Substitutions in a minibinder against UPF0102 protein UV78_C0005G0004

The target was the UPF0102 protein UV78_C0005G0004 from the Parcubacteria group.

Target sequence: MDNQKIAQLGENLACRYLSGHHYRVIKRNLRFREGEIDIMASKKGLLIFVEVKTRTSWQFGYPETAMTDQKKQRLNQAVNRCLYQMDYQGDFRVDLIAIDLRGRQARLRHYQSIEL

Starting binder sequence: VNEYEAFVVDGPKTSLLAFIRRFYDDNGGKVAEITLVDSDGSVLRRYRFSVDSFDEETLERMRELAIELAEEVLQ

Structure prediction before any mutation:
């Protein structure tokens, strides 16, 4: 299974998770010159940008290599561009969903309010 | 961090995802929650069970229960 298909499976699982746990998925795969946003969602009036990281290995603990400083910077730039285009003035949050796939099973960890 | 185990349950015509998480309620009681979700992300069923432990034996029983509950929905 190539890396693009693995990432797509992970994003699909993340969207089904979010929808099943009180989030509204607004849009997926937002692309800007500055970077990309995997998922934009909302919950109780809060706008939430979600980065999805998918791997095919099981690891315990926090995935320290989930985002490099460069990836964090690009995500931050993409979020700011998105907020500007929407003329959005409200509260927002950035989350990470880390998914470990093994066959037809997965472990999903949802880290709310990560720092960029 | 909220942690979930997820797996697919196949039926004769379609499949669904089962999500299992474990948490403590407001009184410190141990809870296992099973959420069954269709292909569109809609919740078909959600169950919460008081459990005595979060050990692997208990998690395995919850997987077995989730499969049984999912198969009932898929039939």
């Amino acid at each position: 299974m190539d890396n693009q298909k693995i990432a797509q499976l992970g994003e699909n699982l993340a969207c089904r998770y979010l929808s099943g746990h009180h989030y509204r998925v607004i849009k997926r795969n937002l692309r800007f010159r500055e970077g990309e946003i995997d998922i934009m969602a909302s919950k109780k009036g809060l706008l939430i940008f979600v980065e999805v990281k998918t791997r095919t290995s099981w690891q315990f603990g926090y995935p320290e290599t989930a985002m490099t400083d460069q990836k964090k910077q690009r995500l931050n730039q993409a979020v700011n561009r998105c907020l500007y285009q929407m003329d959005y003035q409200g509260d927002f949050r950035v989350d990470l969903i880390a998914i470990d796939l093994r066959g037809r099973q997965a472990r999903l960890r949802h880290y709310q309010s990560i720092e960029l | 961090v909220n942690e979930y185990e997820a797996f697919v349950v196949d039926g004769p015509k379609t499949s669904l995802l089962a999500f299992i998480r474990r948490f403590y309620d407001d009184n410190g009681g141990k809870v296992a929650e099973i959420t069954l979700v269709d292909s569109d992300g809609s919740v078909l069923r959600r169950y919460r069970f008081s459990v005595d432990s979060f050990d692997e034996e208990t998690l395995e029983r919850m997987r077995e229960l989730a499969i049984e509950l999912a198969e009932e929905v898929l039939q």

No affinity was measured, and every structure and outcome described here is a computed prediction.

The Y4F variant's engagement with the target likely remained steady. On the binder's first strand, either ring lay against target Y17, H21 and L108, and the backbone hydrogen bond to L108 persisted. Binder T35 also came into contact with target H21. The tyrosine hydroxyl appeared to add little, and the starting design remained the baseline.

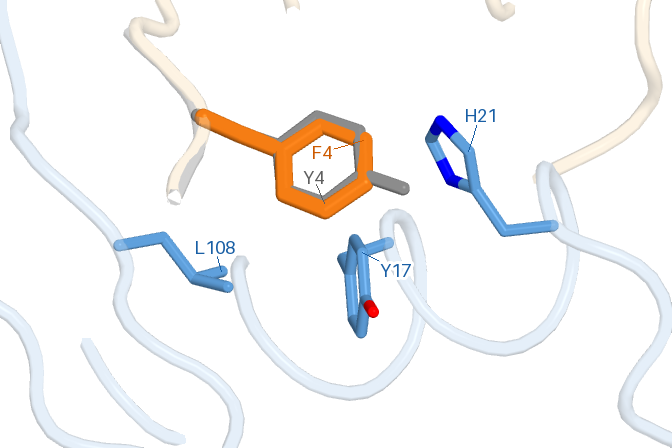
Y4F beside target Y17, H21 and L108, with the old side chain in gray, the new one in orange and target residues in blue. Dashes in these pictures mark polar contacts in a single prediction; the text follows the consensus of the predictions, so the two can differ.

In terms of binding the target, D10M/L16Y presumably made the binder far inferior to the baseline. Binder D10, on the first strand, had formed a salt bridge with target R104, while L16, on the second, only grazed target R16. The variant could not be placed reliably on the target. Methionine cannot replace a charge pair, which is a plausible cause, but the bulkier tyrosine may have contributed.

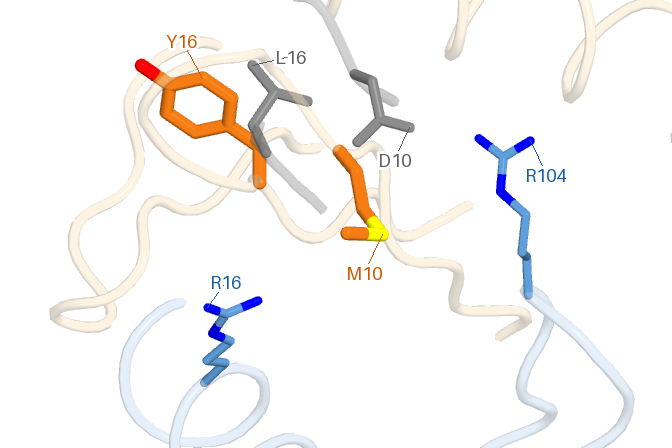
D10M/L16Y with target R16 and R104.

The bottom line on F7W/L17M was much poorer predicted binding. Binder F7 had rested against target Q105, and L17, on the second strand, against L13 and R16 of the target helix. No dependable model of the new complex emerged. A larger ring or a longer, more flexible chain might have fitted badly, though their effects could not be separated.

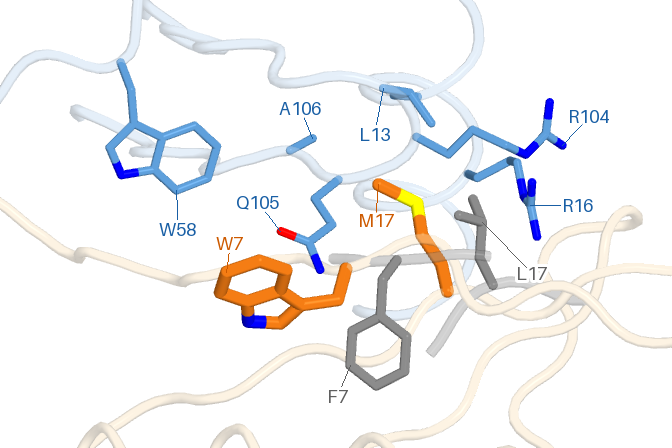
F7W/L17M with target L13, R16, W58, R104, Q105 and A106.

When the binder took on F19T, its engagement was likely impaired severely. From the second strand, F19 had reached target L13, Y17 and H21. The variant's position on the target was uncertain, but a small, polar threonine probably could not cover this largely hydrophobic helix face as the ring had.

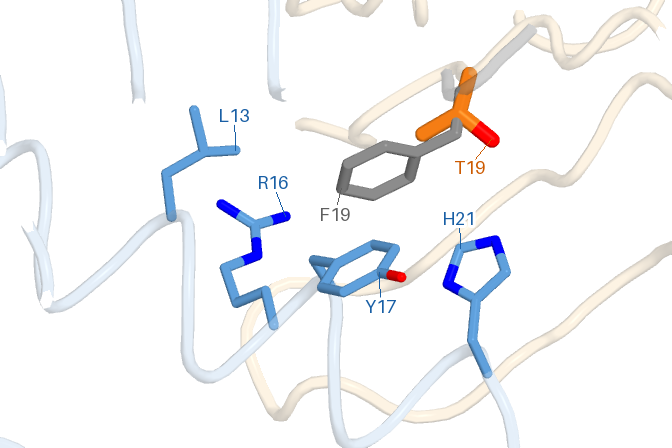
F19T laid onto the earlier design's pose, with target L13, R16, Y17 and H21.

D38L made predicted binding weaker. This binder loop residue hydrogen-bonded to target R16 through its backbone both before and after, so the contacts did not explain the decline. Removing a negative charge near the arginine may have cost some attraction.

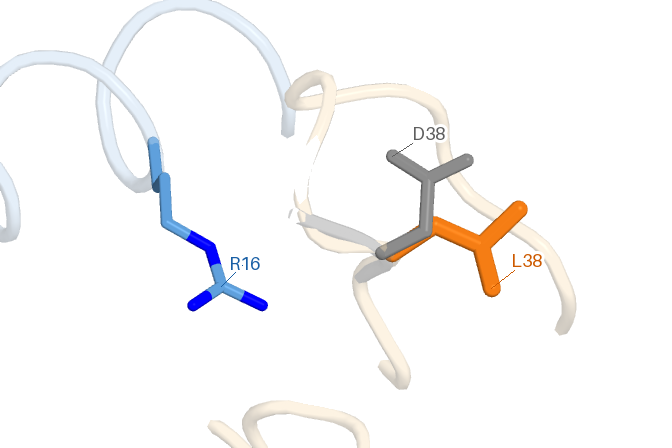
D38L with target R16.

The N2E variant's engagement with the target likely intensified, and it became the baseline. Position 2, at the start of the first strand, kept its backbone pairing with target H110, and binder T35 gained contact with target H21. Glutamate formed no salt bridge, but its charge may have suited a target strand that carries R107 and R109.

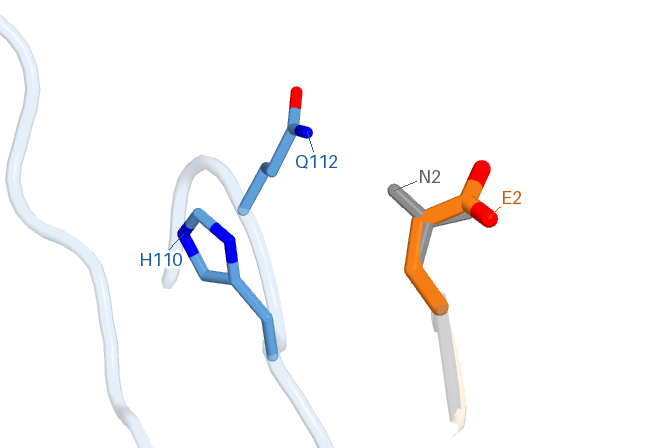
N2E with target H110 and Q112.

For binding the target, Y4F/V8I presumably made the binder superior to the baseline, and both substitutions were carried forward with N2E. F4 kept the tyrosine's contacts with target Y17, H21 and L108. Farther along the strand, I8 retained valine's packing and backbone hydrogen bond with target R104. Binder V37 gained packing against target R16, while binder E3 and L17 lost theirs against target R107 and L13, respectively. Since Y4F alone had been neutral, the larger isoleucine may have helped, or phenylalanine may have mattered more in this background.

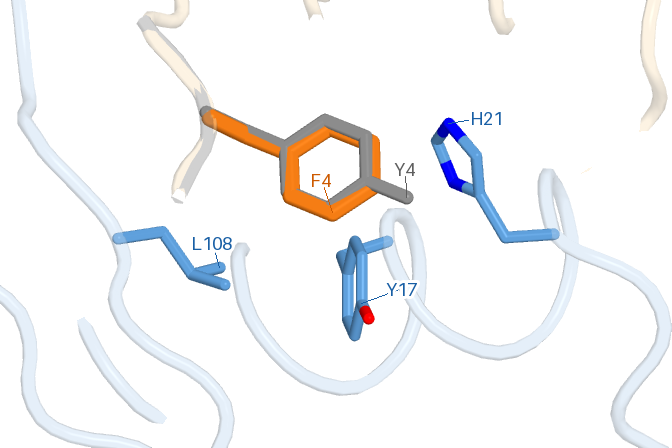
Y4F with target Y17, H21 and L108.

The verdict on F4H/F7L was essentially unaffected predicted binding, so the baseline stood. Histidine met the same three target residues as phenylalanine, and leucine still lay against target Q105. Neither position seemed to require a phenyl ring, at least when changed together.

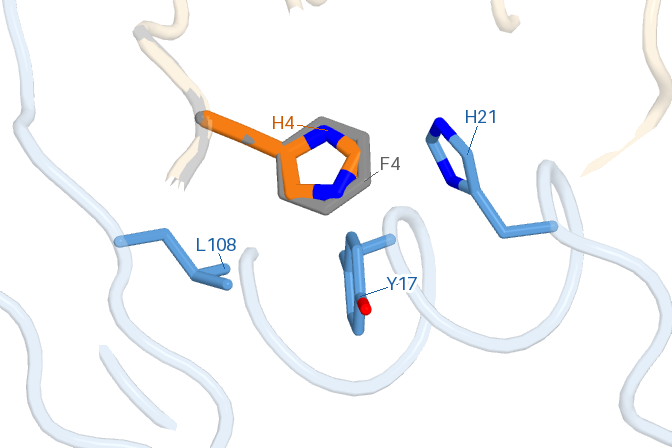
F4H with target Y17, H21 and L108.

With S15P/V37L in the binder, engagement was likely much impaired. On the third strand, L37 touched target R16 and G20 but lacked valine's backbone hydrogen bond to R16. On the second, P15 gave up serine's marginal contact with that arginine. Binder F19 also lost contact with target R16, and the salt bridge from binder E3 moved from target R109 to R107. Proline lacks a backbone NH and leucine favors strands less than valine, so either could have disturbed the binder's sheet.

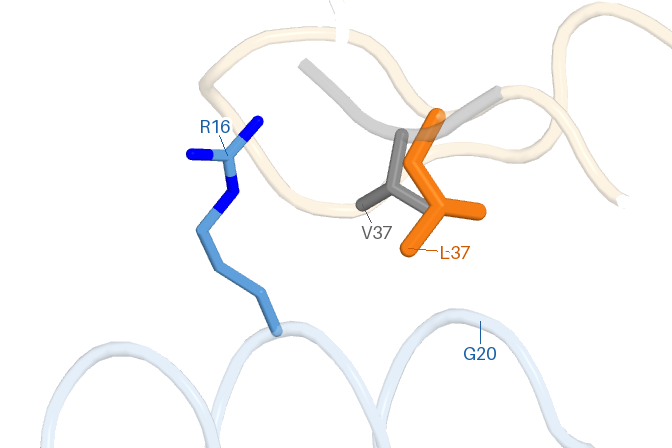
V37L with target R16 and G20.

F4A/F7L made predicted binding about the same and was not retained. Alanine kept the backbone bond to target L108 and contact with Y17, but no longer packed against H21 or L108. Binder F19 now reached target L108, and binder E2 hydrogen-bonded to target Q112. These gains may have offset the missing ring, suggesting that strand pairing mattered more than bulk at position 4.

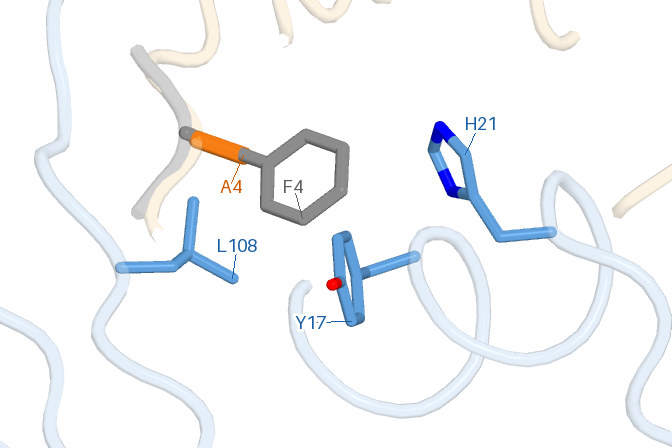
F4A with target Y17, H21 and L108.

The K30L/E68S variant's engagement likely held steady, leaving the baseline unchanged. Position 30 on the binder's third strand and position 68 on its helix had no lasting target contact before or after, which probably explains the indifference.

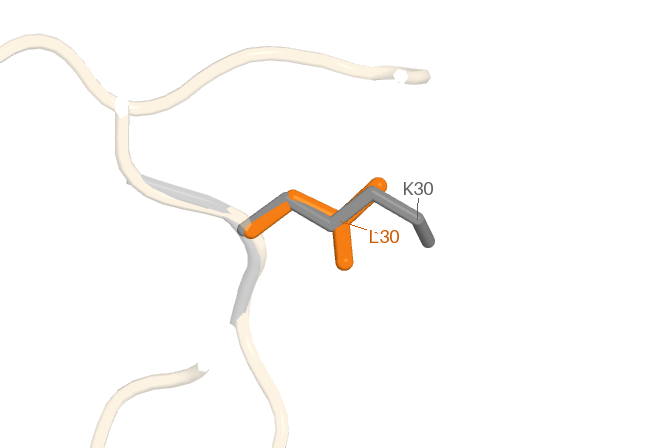
K30L, with no target residue close enough to be drawn.

As a binder, the E2H/F4Y variant was presumably far inferior to the baseline. H2 kept the backbone bond to target H110 and even added packing and a hydrogen bond with Q112, while Y4 retained the ring's usual partners. However, binder F19 and V37 both stopped packing against target R16. That shift, or the loss of negative charge at position 2, may have outweighed the new contacts.

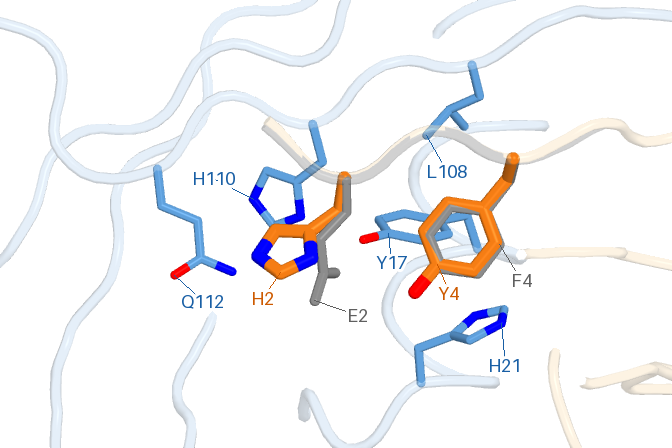
E2H/F4Y with target Y17, H21, L108, H110 and Q112.

The bottom line on F4Y alone was poorer predicted binding. Its direct contacts were unchanged, but binder F19 and V37 again lost packing against target R16, and binder T35 parted from target H21. Because the two rings had been equivalent in the starting design, the hydroxyl's cost apparently depended on the surrounding sequence. The decline was smaller than with E2H/F4Y, implying that E2H had done harm of its own.

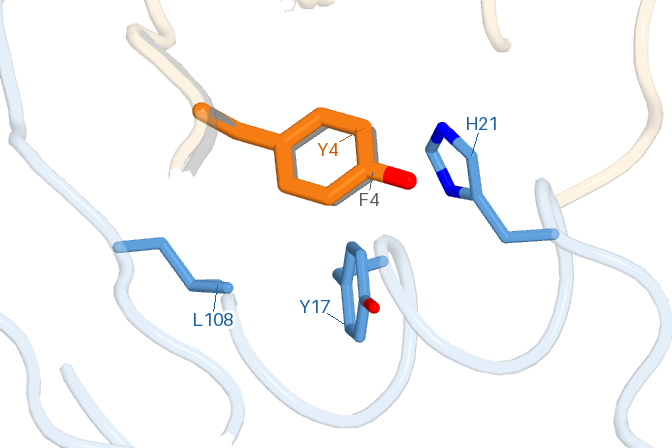
F4Y with target Y17, H21 and L108.

Once the binder took on E5G, its engagement was likely impaired greatly. E5 had only brushed target A106 and R107, and glycine still brushed A106. Elsewhere, binder E3 lost its salt bridge to target R109. Position 5 sits midway along the pairing strand, where a flexible glycine may have loosened the backbone that presents its neighbors to the target.

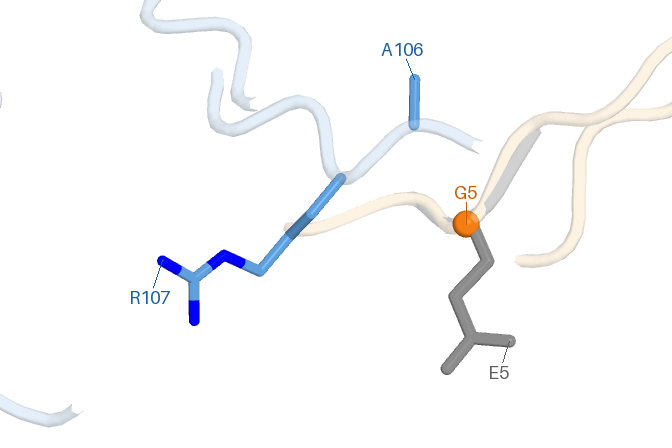
E5G with target A106 and R107.

V1M/L17V made predicted binding stronger, and both substitutions entered the baseline. At the binder's N-terminus, methionine lay against target R109 and Y111, as valine had. V17 touched target L13 as well as R16, where the baseline's leucine had reached only R16. Binder A6 also gained contact with target L13, and binder E3 with target R107, although the backbone bonds from binder V37 and D38 to target R16 disappeared. A compact, strand-favoring valine may have let the sheet settle against the helix, or methionine may have offered more packing surface. Neither was tested alone.

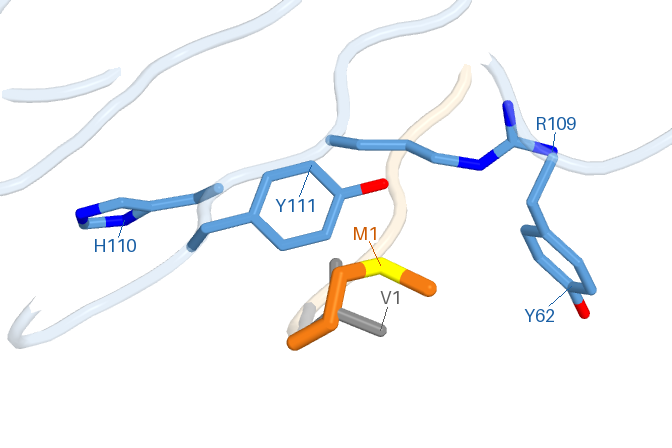
V1M with target Y62, R109, H110 and Y111.

The E3P/I8V variant's engagement likely faded sharply. Binder E3 had lain against target R107 and R109, forming a salt bridge with the latter, and I8 had paired with target R104. No trustworthy arrangement was found for the variant. Valine had been compatible with the interface earlier, so proline was the likelier cause, as it removes the charge and fits poorly in a strand.

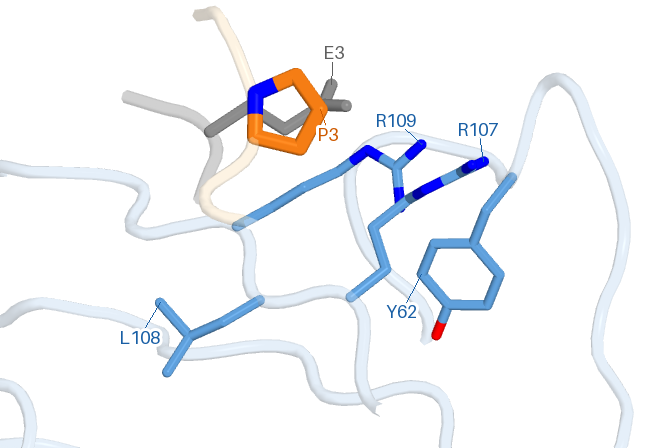
E3P with target Y62, R107, L108 and R109.

In terms of binding, L16S/S39Y presumably left the binder inferior to the baseline. Position 16 on the second strand and position 39 in a loop each only grazed target R16, before and after. The contacts did not account for the result, although serine may have supported the binder's fold less well than leucine.

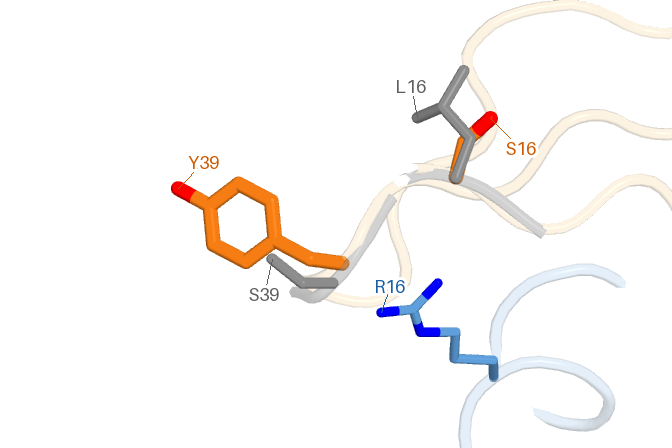
L16S/S39Y with target R16.

The best design overall carried V1M/N2E/Y4F/V8I/L17V. It was predicted to bind far better than the starting design, and its interface was modelled with confidence.

Final binder sequence: MEEFEAFIVDGPKTSLVAFIRRFYDDNGGKVAEITLVDSDGSVLRRYRFSVDSFDEETLERMRELAIELAEEVLQ

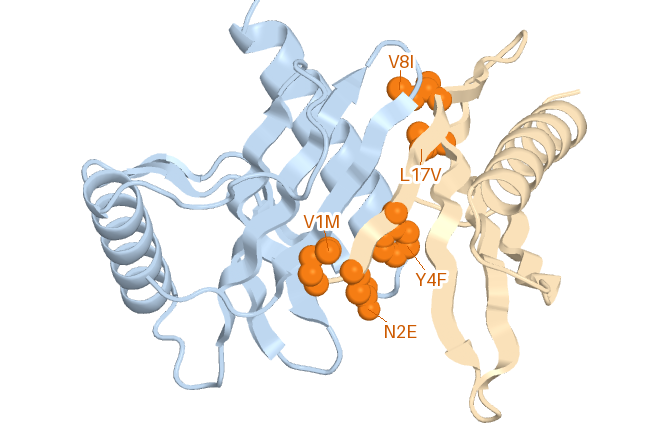
The whole final complex, with the target in pale blue, the binder in pale orange and the side chains that differ from the start as orange spheres.

The predictions favored a binder whose first strand paired with the target's, through backbone bonds from positions 2, 4, 6 and 8 to target H110, L108, A106 and R104. Acidic side chains suited this arginine-rich edge: glutamate was preferred at position 2, and binder E3 and D10 formed salt bridges with target R109 and R104. Against the target helix, the models favored aromatic F19 beside a compact hydrophobic residue at 17. Methionine at 1 and isoleucine at 8 supplied nonpolar packing, though they, like V17, were gains only as members of pairs. Position 4 accepted histidine or alanine alongside F7L, yet favored phenylalanine over tyrosine in the improved background.

The predictions argued against glycine in the pairing strand, a small polar residue at 19 and leucine in place of D38. With less certainty, because the substitutions came in pairs, they also disfavored proline in the strands, histidine at 2, loss of the acid at 10, and the combinations F7W/L17M and L16S/S39Y.